How can an antibody grip a surface where greasy side chains sit beside acids, arginines and exposed backbone? The target is a DUF306 domain-containing protein from Gammaproteobacteria, and the binder is an antibody Fv. All structures and outcomes here are computed predictions, untested by experiment.

Target: MKYTLSSAALLALLIFLPSATAQDSGATPLVGSWGGPLVIGEDDLGLIFNITMADGEYSASMISDGLGIYGMPADRVSLRGLSLTVIIRRLDVEFTGTLRFDEAGEELLRIDASWFQGSEMVPVVLRPVE

Starting binder: VH: EVQLVESGGGLVQPGGSLRLSCAASEFTIRHYFMSWVRQAPGKGLEWVSVIGIFTNAYYADSVKGRFTISRDNSKNTLYLQMNSLRAEDTGVYYCARGRNLAFAYWGQGTLVTVSS VL: DIQMTQSPSSLSASVGDRVTITCQASQDIGDSLNWYQQKPGKAPKLLIFDAYKLMTGVPSRFSASGSGTDFTFTISSLQPEDIATYYCHQDDRLTSTFGQGTRLEIK

Backbone model:
């Protein structure tokens, strides 16, 4: 049975829905290519994560043309609720972010994240690559 | 094509200092992981140091506290400051740039001799 | 520190022989292993990265395999120009390490 959101009572209930409506299907919306700026000083080095799913587990590879990285596999990709963690041990990088859905909880719009390397942090917003 | 040219090698006494340079062309070094790799005469390769995008630097245990990697982005040049030199620091010093982190581009090397 | 143990330290073989060099990591490094060729008086040349991927222009007689801790480098049919020292190299950390090298000679 499909859920409809046309009634005022159902709309009010939707406002308070936790991100749980996306938890079981969050795997599919996260799969794909996600891009955004990686800004160091005044330079945008570019950041792309290509995220895949196999056997219930996420994998990712990273591209940053400005860093000279042309498809570096992540060592770990974990999603707990809306919290994404990507570890790239080779670069001493931890990438952590929050999945942001639309108001209806149906479309993953962006990932609001932080790039950690050593003692440094750079904020990153990733959006679907079109 | 990508080119790396090392300079600054020479003869120095133990306890002395040297500064190696690596001039880069056909790419901007600021954003790349850049490394120094050395080779003692008749011996194998030894990674020495790497510098990343935030000036974070990593060193082999054998050189920590004595060597400093840096770069001057306005001159597109990588440096290795070597202090408190020891005889075992003798060798050819290469600078290298990765494809990812594999060393796809190497300079010709510069010889450092630490001897009384 | 991740130690890389390379075997053998030296090797003599005839033109046309199959040559095998091994490299063992002191801990699991996944596919983060590279192979270099160095001829006397020259800088090293990257042949293989990510355990098995050939660099552009590297002849197909060169190959490599392995993952985790045990890695193998192979020359399927040795040629005279393959006289060199060969090194494995882990890049699973920014603090990378090389194997001791294998000096290859033609009989």

Numbering runs sequentially along each chain. Binder residues are marked heavy-chain or light-chain, and unmarked residues are the target's. Each variant is made from, and compared with, the best design so far, called the incumbent.

Problem. Is heavy-chain I53Y with light-chain S32D predicted to weaken or strengthen binding?

Solution. To weaken it. The isoleucine rests against target I40 and L67. Tyrosine keeps I40, reaches L45 and hydrogen-bonds to D43 and the I40 backbone, but leaves L67. The aspartate turns a hydrogen bond with R90 into a salt bridge. These contacts look favorable and do not explain the loss. The starting design remains the incumbent.

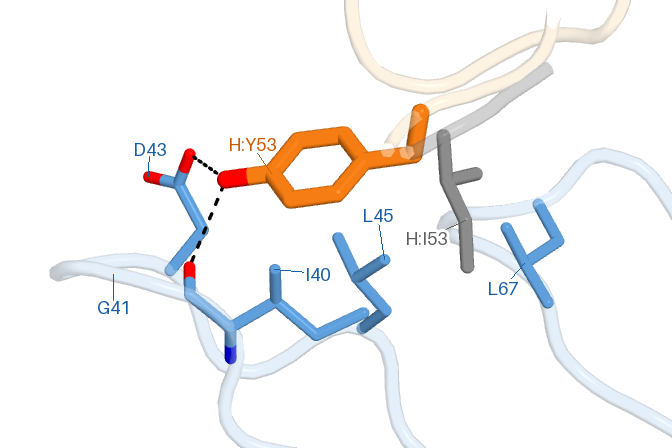
Heavy-chain I53Y near target I40, D43 and L67, the old binder laid onto the new pose, with the old side chain gray, the new orange and target residues blue. In every panel, a dashed line is a polar contact in that particular model; the text counts only contacts that most of the models share.

Problem. What is the predicted outcome of heavy-chain R99D with light-chain S32A?

Solution. An improvement, and both are carried forward. The arginine only grazes target G68 and Y70, whereas aspartate settles against Y70. Alanine gives up the serine's hydrogen bond to R90 but still lies against it. Removing a positive charge may suit a site bearing arginines, though this pair cannot apportion the credit.

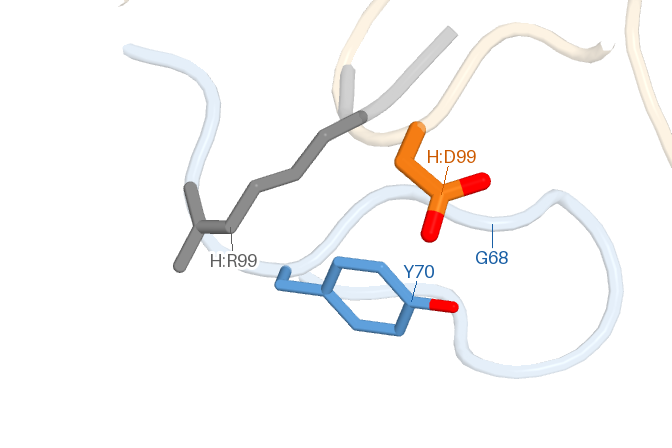
Heavy-chain R99D beside target G68 and Y70.

Problem. Evaluate heavy-chain F54Y with light-chain I29G/D50Y/R93L: better, worse or equivalent in prediction?

Solution. Far worse, so the incumbent stays. In the incumbent, heavy-chain F54 sits among target I40, W115, Q117, E120 and V122. Light-chain D50 pairs with R90, while light-chain R93 contacts R89 and light-chain I29 brushes it. The variant cannot be placed reliably on the target, so no single cause can be identified.

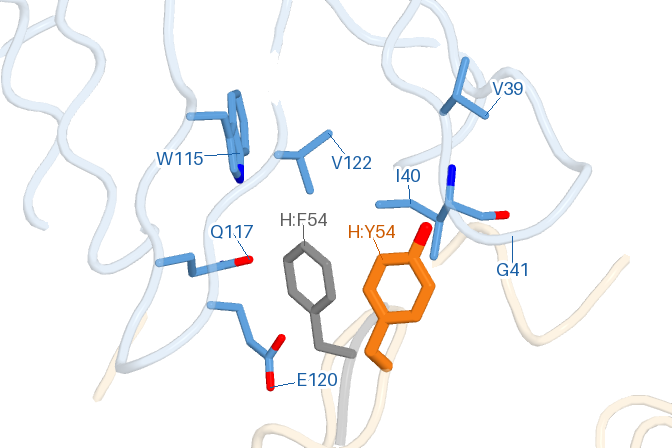
Heavy-chain F54Y, laid onto the earlier design's pose, near target I40, W115 and V122.

Problem. Say we engineer in light-chain D91S. Is a gain, a loss or no real change expected?

Solution. A gain, and the serine is kept. In this CDR-L3 position, a salt bridge to target R90 becomes a neutral hydrogen bond, and the backbone hydrogen bond persists. Light-chain D50 already pairs with R90, so a second carboxylate may cost more in lost hydration than it repays.

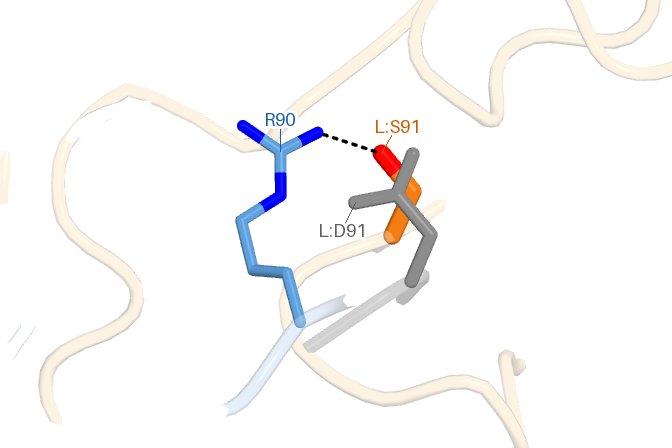
Light-chain D91S beside target R90.

Problem. Is it true that heavy-chain Y32S/N56V/N100F with light-chain D50Y leaves predicted binding unaffected?

Solution. No, it drops sharply, and the variant is discarded. The substitutions remove an aromatic ring from target L67 and G68, amides that bond to the backbone of Q117, Y70 and G71, and the salt bridge to R90. No trustworthy pose emerges. Light-chain D50Y now appears in both large losses, which makes it a suspect without isolating it.

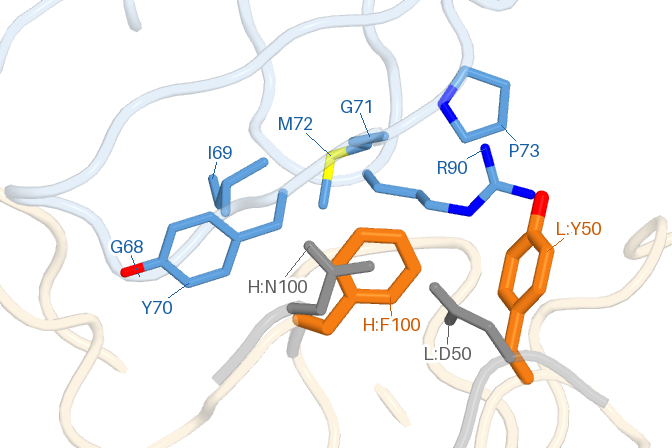
Heavy-chain N100F and light-chain D50Y, with target G68 to P73 and R90.

Problem. Can I order light-chain D50N without expecting to lose binding?

Solution. Yes, predicted binding holds about steady, and the incumbent stays. Asparagine makes no lasting target contact, and R90 loses its hydrogen bonds with heavy-chain N100 and light-chain S91. However, light-chain D31 and D92 now form salt bridges to R90. Neighboring acids apparently compensate, so losing the original bridge probably does not by itself explain the two large losses.

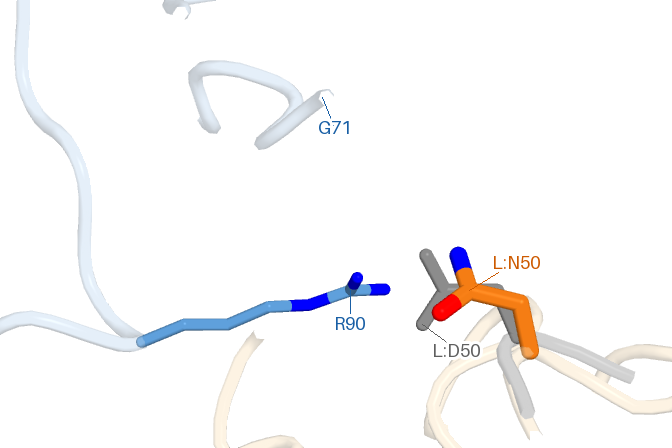
Light-chain D50N near target G71 and R90.

Problem. Does the reversion heavy-chain D99R weaken or strengthen predicted binding?

Solution. It weakens it, so aspartate stays. Arginine still touches target Y70 but lacks the hydrogen bond that aspartate makes to it in the incumbent. Nearby, heavy-chain N100 loses bonds to G71 and R90. This lone substitution suggests that aspartate helps seat CDR-H3 and contributed to the earlier paired gain.

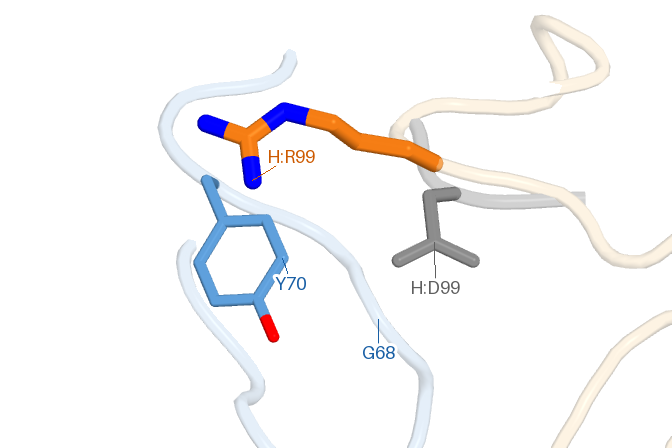
Heavy-chain D99R beside target G68 and Y70.

Problem. What is the modelled outcome of heavy-chain Y58N with light-chain R93I?

Solution. A reduction, and neither is kept. The tyrosine lies against target D92 and hydrogen-bonds to it, while the shorter asparagine makes no stable contact. Isoleucine removes a like-charge pairing with R89 but also most of the contact there. Lost reach at either position could be responsible.

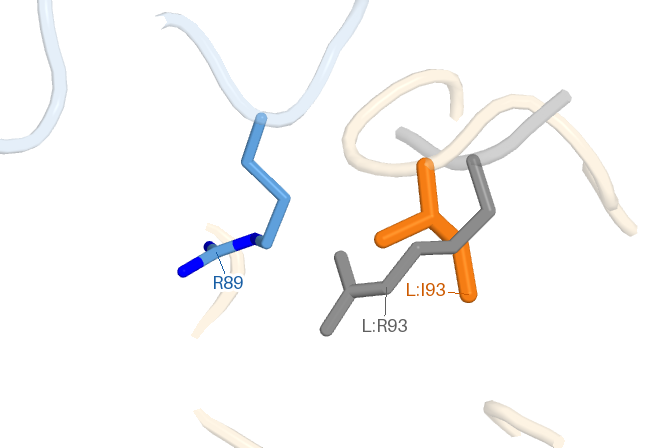
Light-chain R93I beside target R89.

Problem. Evaluate heavy-chain N100S with light-chain R93D: is the predicted binder better, worse or equivalent?

Solution. Worse, leaving the incumbent in place. Serine retains the bonds to the backbone of target G68 and Y70 but loses those to G71 and R90. Aspartate looks complementary to R89, yet it only skims R89 and R90 and forms no salt bridge. An opposite charge nearby does not guarantee an ion pair.

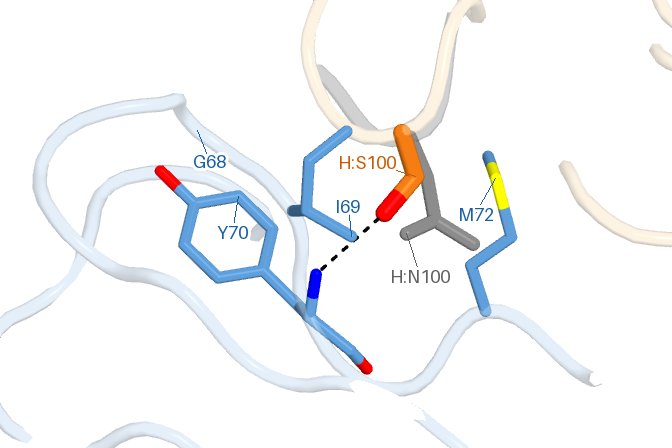
Heavy-chain N100S near target G68, Y70 and M72, with the old binder laid onto the new pose.

Problem. Say we introduce heavy-chain F54L/L101M. Is the prediction gain, loss or no real change?

Solution. Gain, and both join the incumbent. Leucine keeps the phenylalanine's contacts with target I40, E120 and V122 but releases Q117. Heavy-chain F33 now meets Q117, and heavy-chain T55 hydrogen-bonds to E120. Methionine keeps M72 and L91 while leaving R90. Smaller or more flexible hydrophobic groups may let the loops settle better, outweighing a lost salt bridge between heavy-chain R30 and target D43. Neither substitution is tested alone.

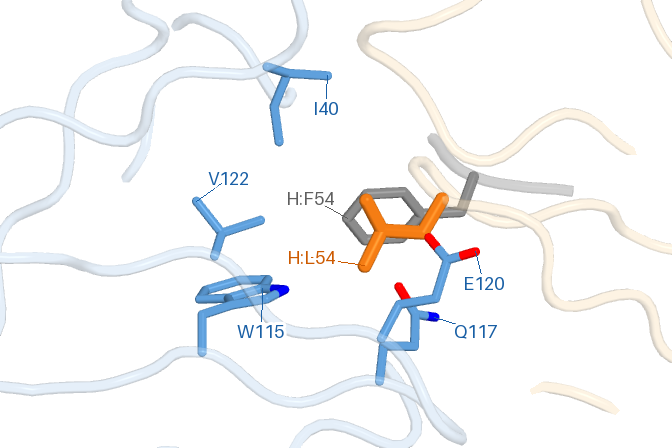
Heavy-chain F54L among target I40, Q117, E120 and V122.

Problem. Is it true that heavy-chain T55H/N56Q/Y58L with light-chain R93Y should leave binding unaffected?

Solution. No, predicted binding drops, and the incumbent stands. Histidine loses the threonine's hydrogen bond to target E120. Glutamine bonds to D92 instead of the Q117 backbone, while leucine abandons D92. The light-chain tyrosine preserves contact with R89. The lost CDR-H2 contacts are a plausible cause, though none is isolated.

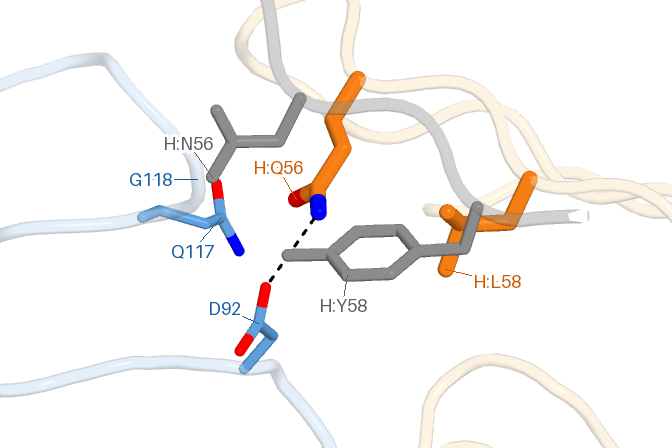
Heavy-chain N56Q/Y58L near target D92, Q117 and G118.

Problem. Can I order heavy-chain N100Q with light-chain D92S and expect no loss of binding?

Solution. Yes, predicted binding is about level, so the incumbent remains. Glutamine preserves the bonds to the backbone of target G68, Y70 and G71 and adds contact with M72. Serine gives up a salt bridge to R89 but also removes an acid from beside D75. Those two effects may cancel.

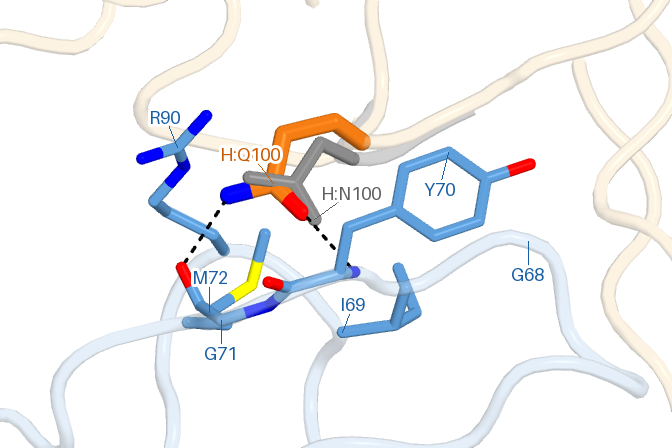
Heavy-chain N100Q with target G68 to M72 and R90.

Problem. Does heavy-chain N100Q alone weaken or strengthen modelled binding?

Solution. Neither, and it is not adopted here. Both amides bond to the same stretch of target backbone, so the extra methylene seems tolerated. By comparison with the previous variant, light-chain D92S also appears roughly neutral.

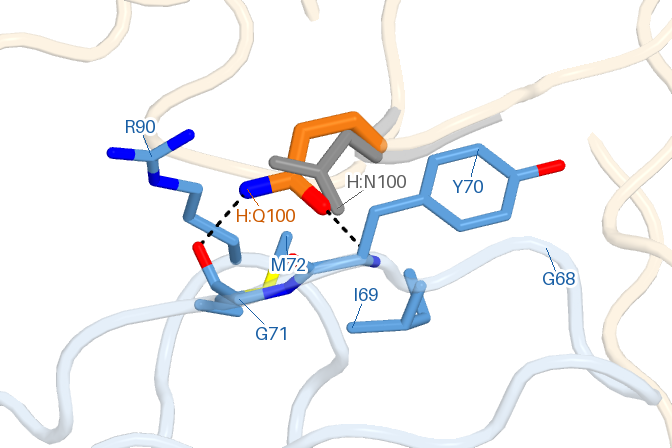
Heavy-chain N100Q on its own, beside target G68, Y70 and G71.

Problem. What is the predicted outcome of heavy-chain N56L with light-chain D31I?

Solution. No meaningful shift, and the incumbent is unchanged. Leucine trades a hydrogen bond to the target's Q117 backbone for contact with Q117 and D92, while heavy-chain R30 regains its salt bridge to D43. The light-chain position hardly reaches R90 as either residue. Both positions seem permissive.

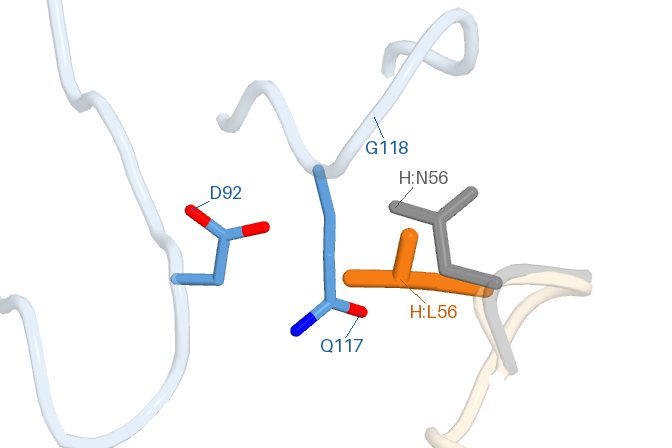
Heavy-chain N56L near target D92, Q117 and G118.

Problem. Evaluate heavy-chain N100S alone: better, worse or equivalent in prediction?

Solution. Worse, so it is dropped. Serine again holds target G68 and Y70 but misses the G71 backbone. Asparagine and glutamine both reach it, suggesting that this position needs an amide's length and bonding capacity. This substitution could also account for the earlier loss alongside light-chain R93D.

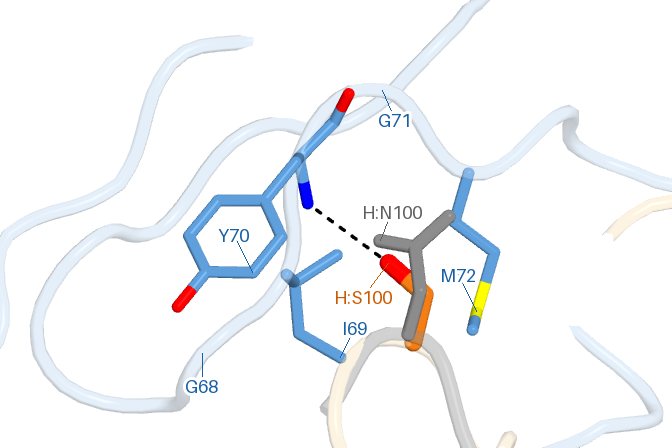
Heavy-chain N100S beside target G68, Y70 and G71.

Problem. Say we combine heavy-chain F33Y/N56S/N100Q with light-chain L94P. Is gain, loss or no real change expected?

Solution. Gain, and all four are carried forward. Tyrosine keeps the ring against target L91, adds L67, and hydrogen-bonds to Q117 and the L91 backbone. Serine touches Q117 without the asparagine's hydrogen bond. Glutamine retains the backbone bonds and meets M72, while proline keeps R90 and D92 but leaves L91. Since glutamine alone is neutral, the tyrosine's new bonds are an attractive explanation, but its share is not isolated.

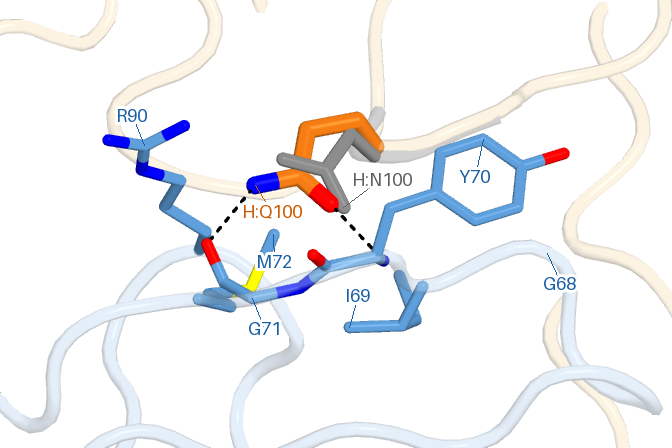
Heavy-chain N100Q, one of the four substitutions, with target G68 to M72 and R90.

This last variant is the best overall, with a confidently modelled interface and far better predicted binding than the start. It carries heavy-chain F33Y/F54L/N56S/R99D/N100Q/L101M and light-chain S32A/D91S/L94P.

Final binder: VH: EVQLVESGGGLVQPGGSLRLSCAASEFTIRHYYMSWVRQAPGKGLEWVSVIGILTSAYYADSVKGRFTISRDNSKNTLYLQMNSLRAEDTGVYYCARGDQMAFAYWGQGTLVTVSS VL: DIQMTQSPSSLSASVGDRVTITCQASQDIGDALNWYQQKPGKAPKLLIFDAYKLMTGVPSRFSASGSGTDFTFTISSLQPEDIATYYCHQSDRPTSTFGQGTRLEIK

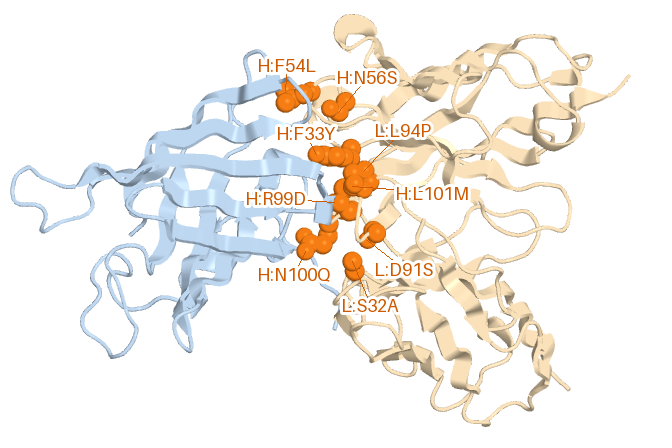
The whole final complex, with the target pale blue, the binder pale orange and side chains that differ from the start as orange spheres.

The predictions favor a heavy chain that covers the target's hydrophobic patches while bonding to the polar groups beside them. Heavy-chain I53, L54 and M101 supply aliphatic contact with I40, L67, V122, M72 and L91. Heavy-chain Y33 and Y58 offer rings with hydroxyls for L91, Q117 and D92, and heavy-chain T55 bonds to E120. The clearest preferences lie in CDR-H3: aspartate over arginine at heavy-chain 99, facing Y70, and an amide at heavy-chain 100 for the Y70 and G71 backbone.

Around R90, the predictions favor an available acid, such as light-chain D50, with small neutral residues at light-chain 91 and perhaps 32. They disfavor a second acid at light-chain 91 and serine at heavy-chain 100. Tyrosine at light-chain 50 and replacements of heavy-chain Y58 or light-chain R93 also warrant caution, though these fare badly only in combinations and are never tested alone.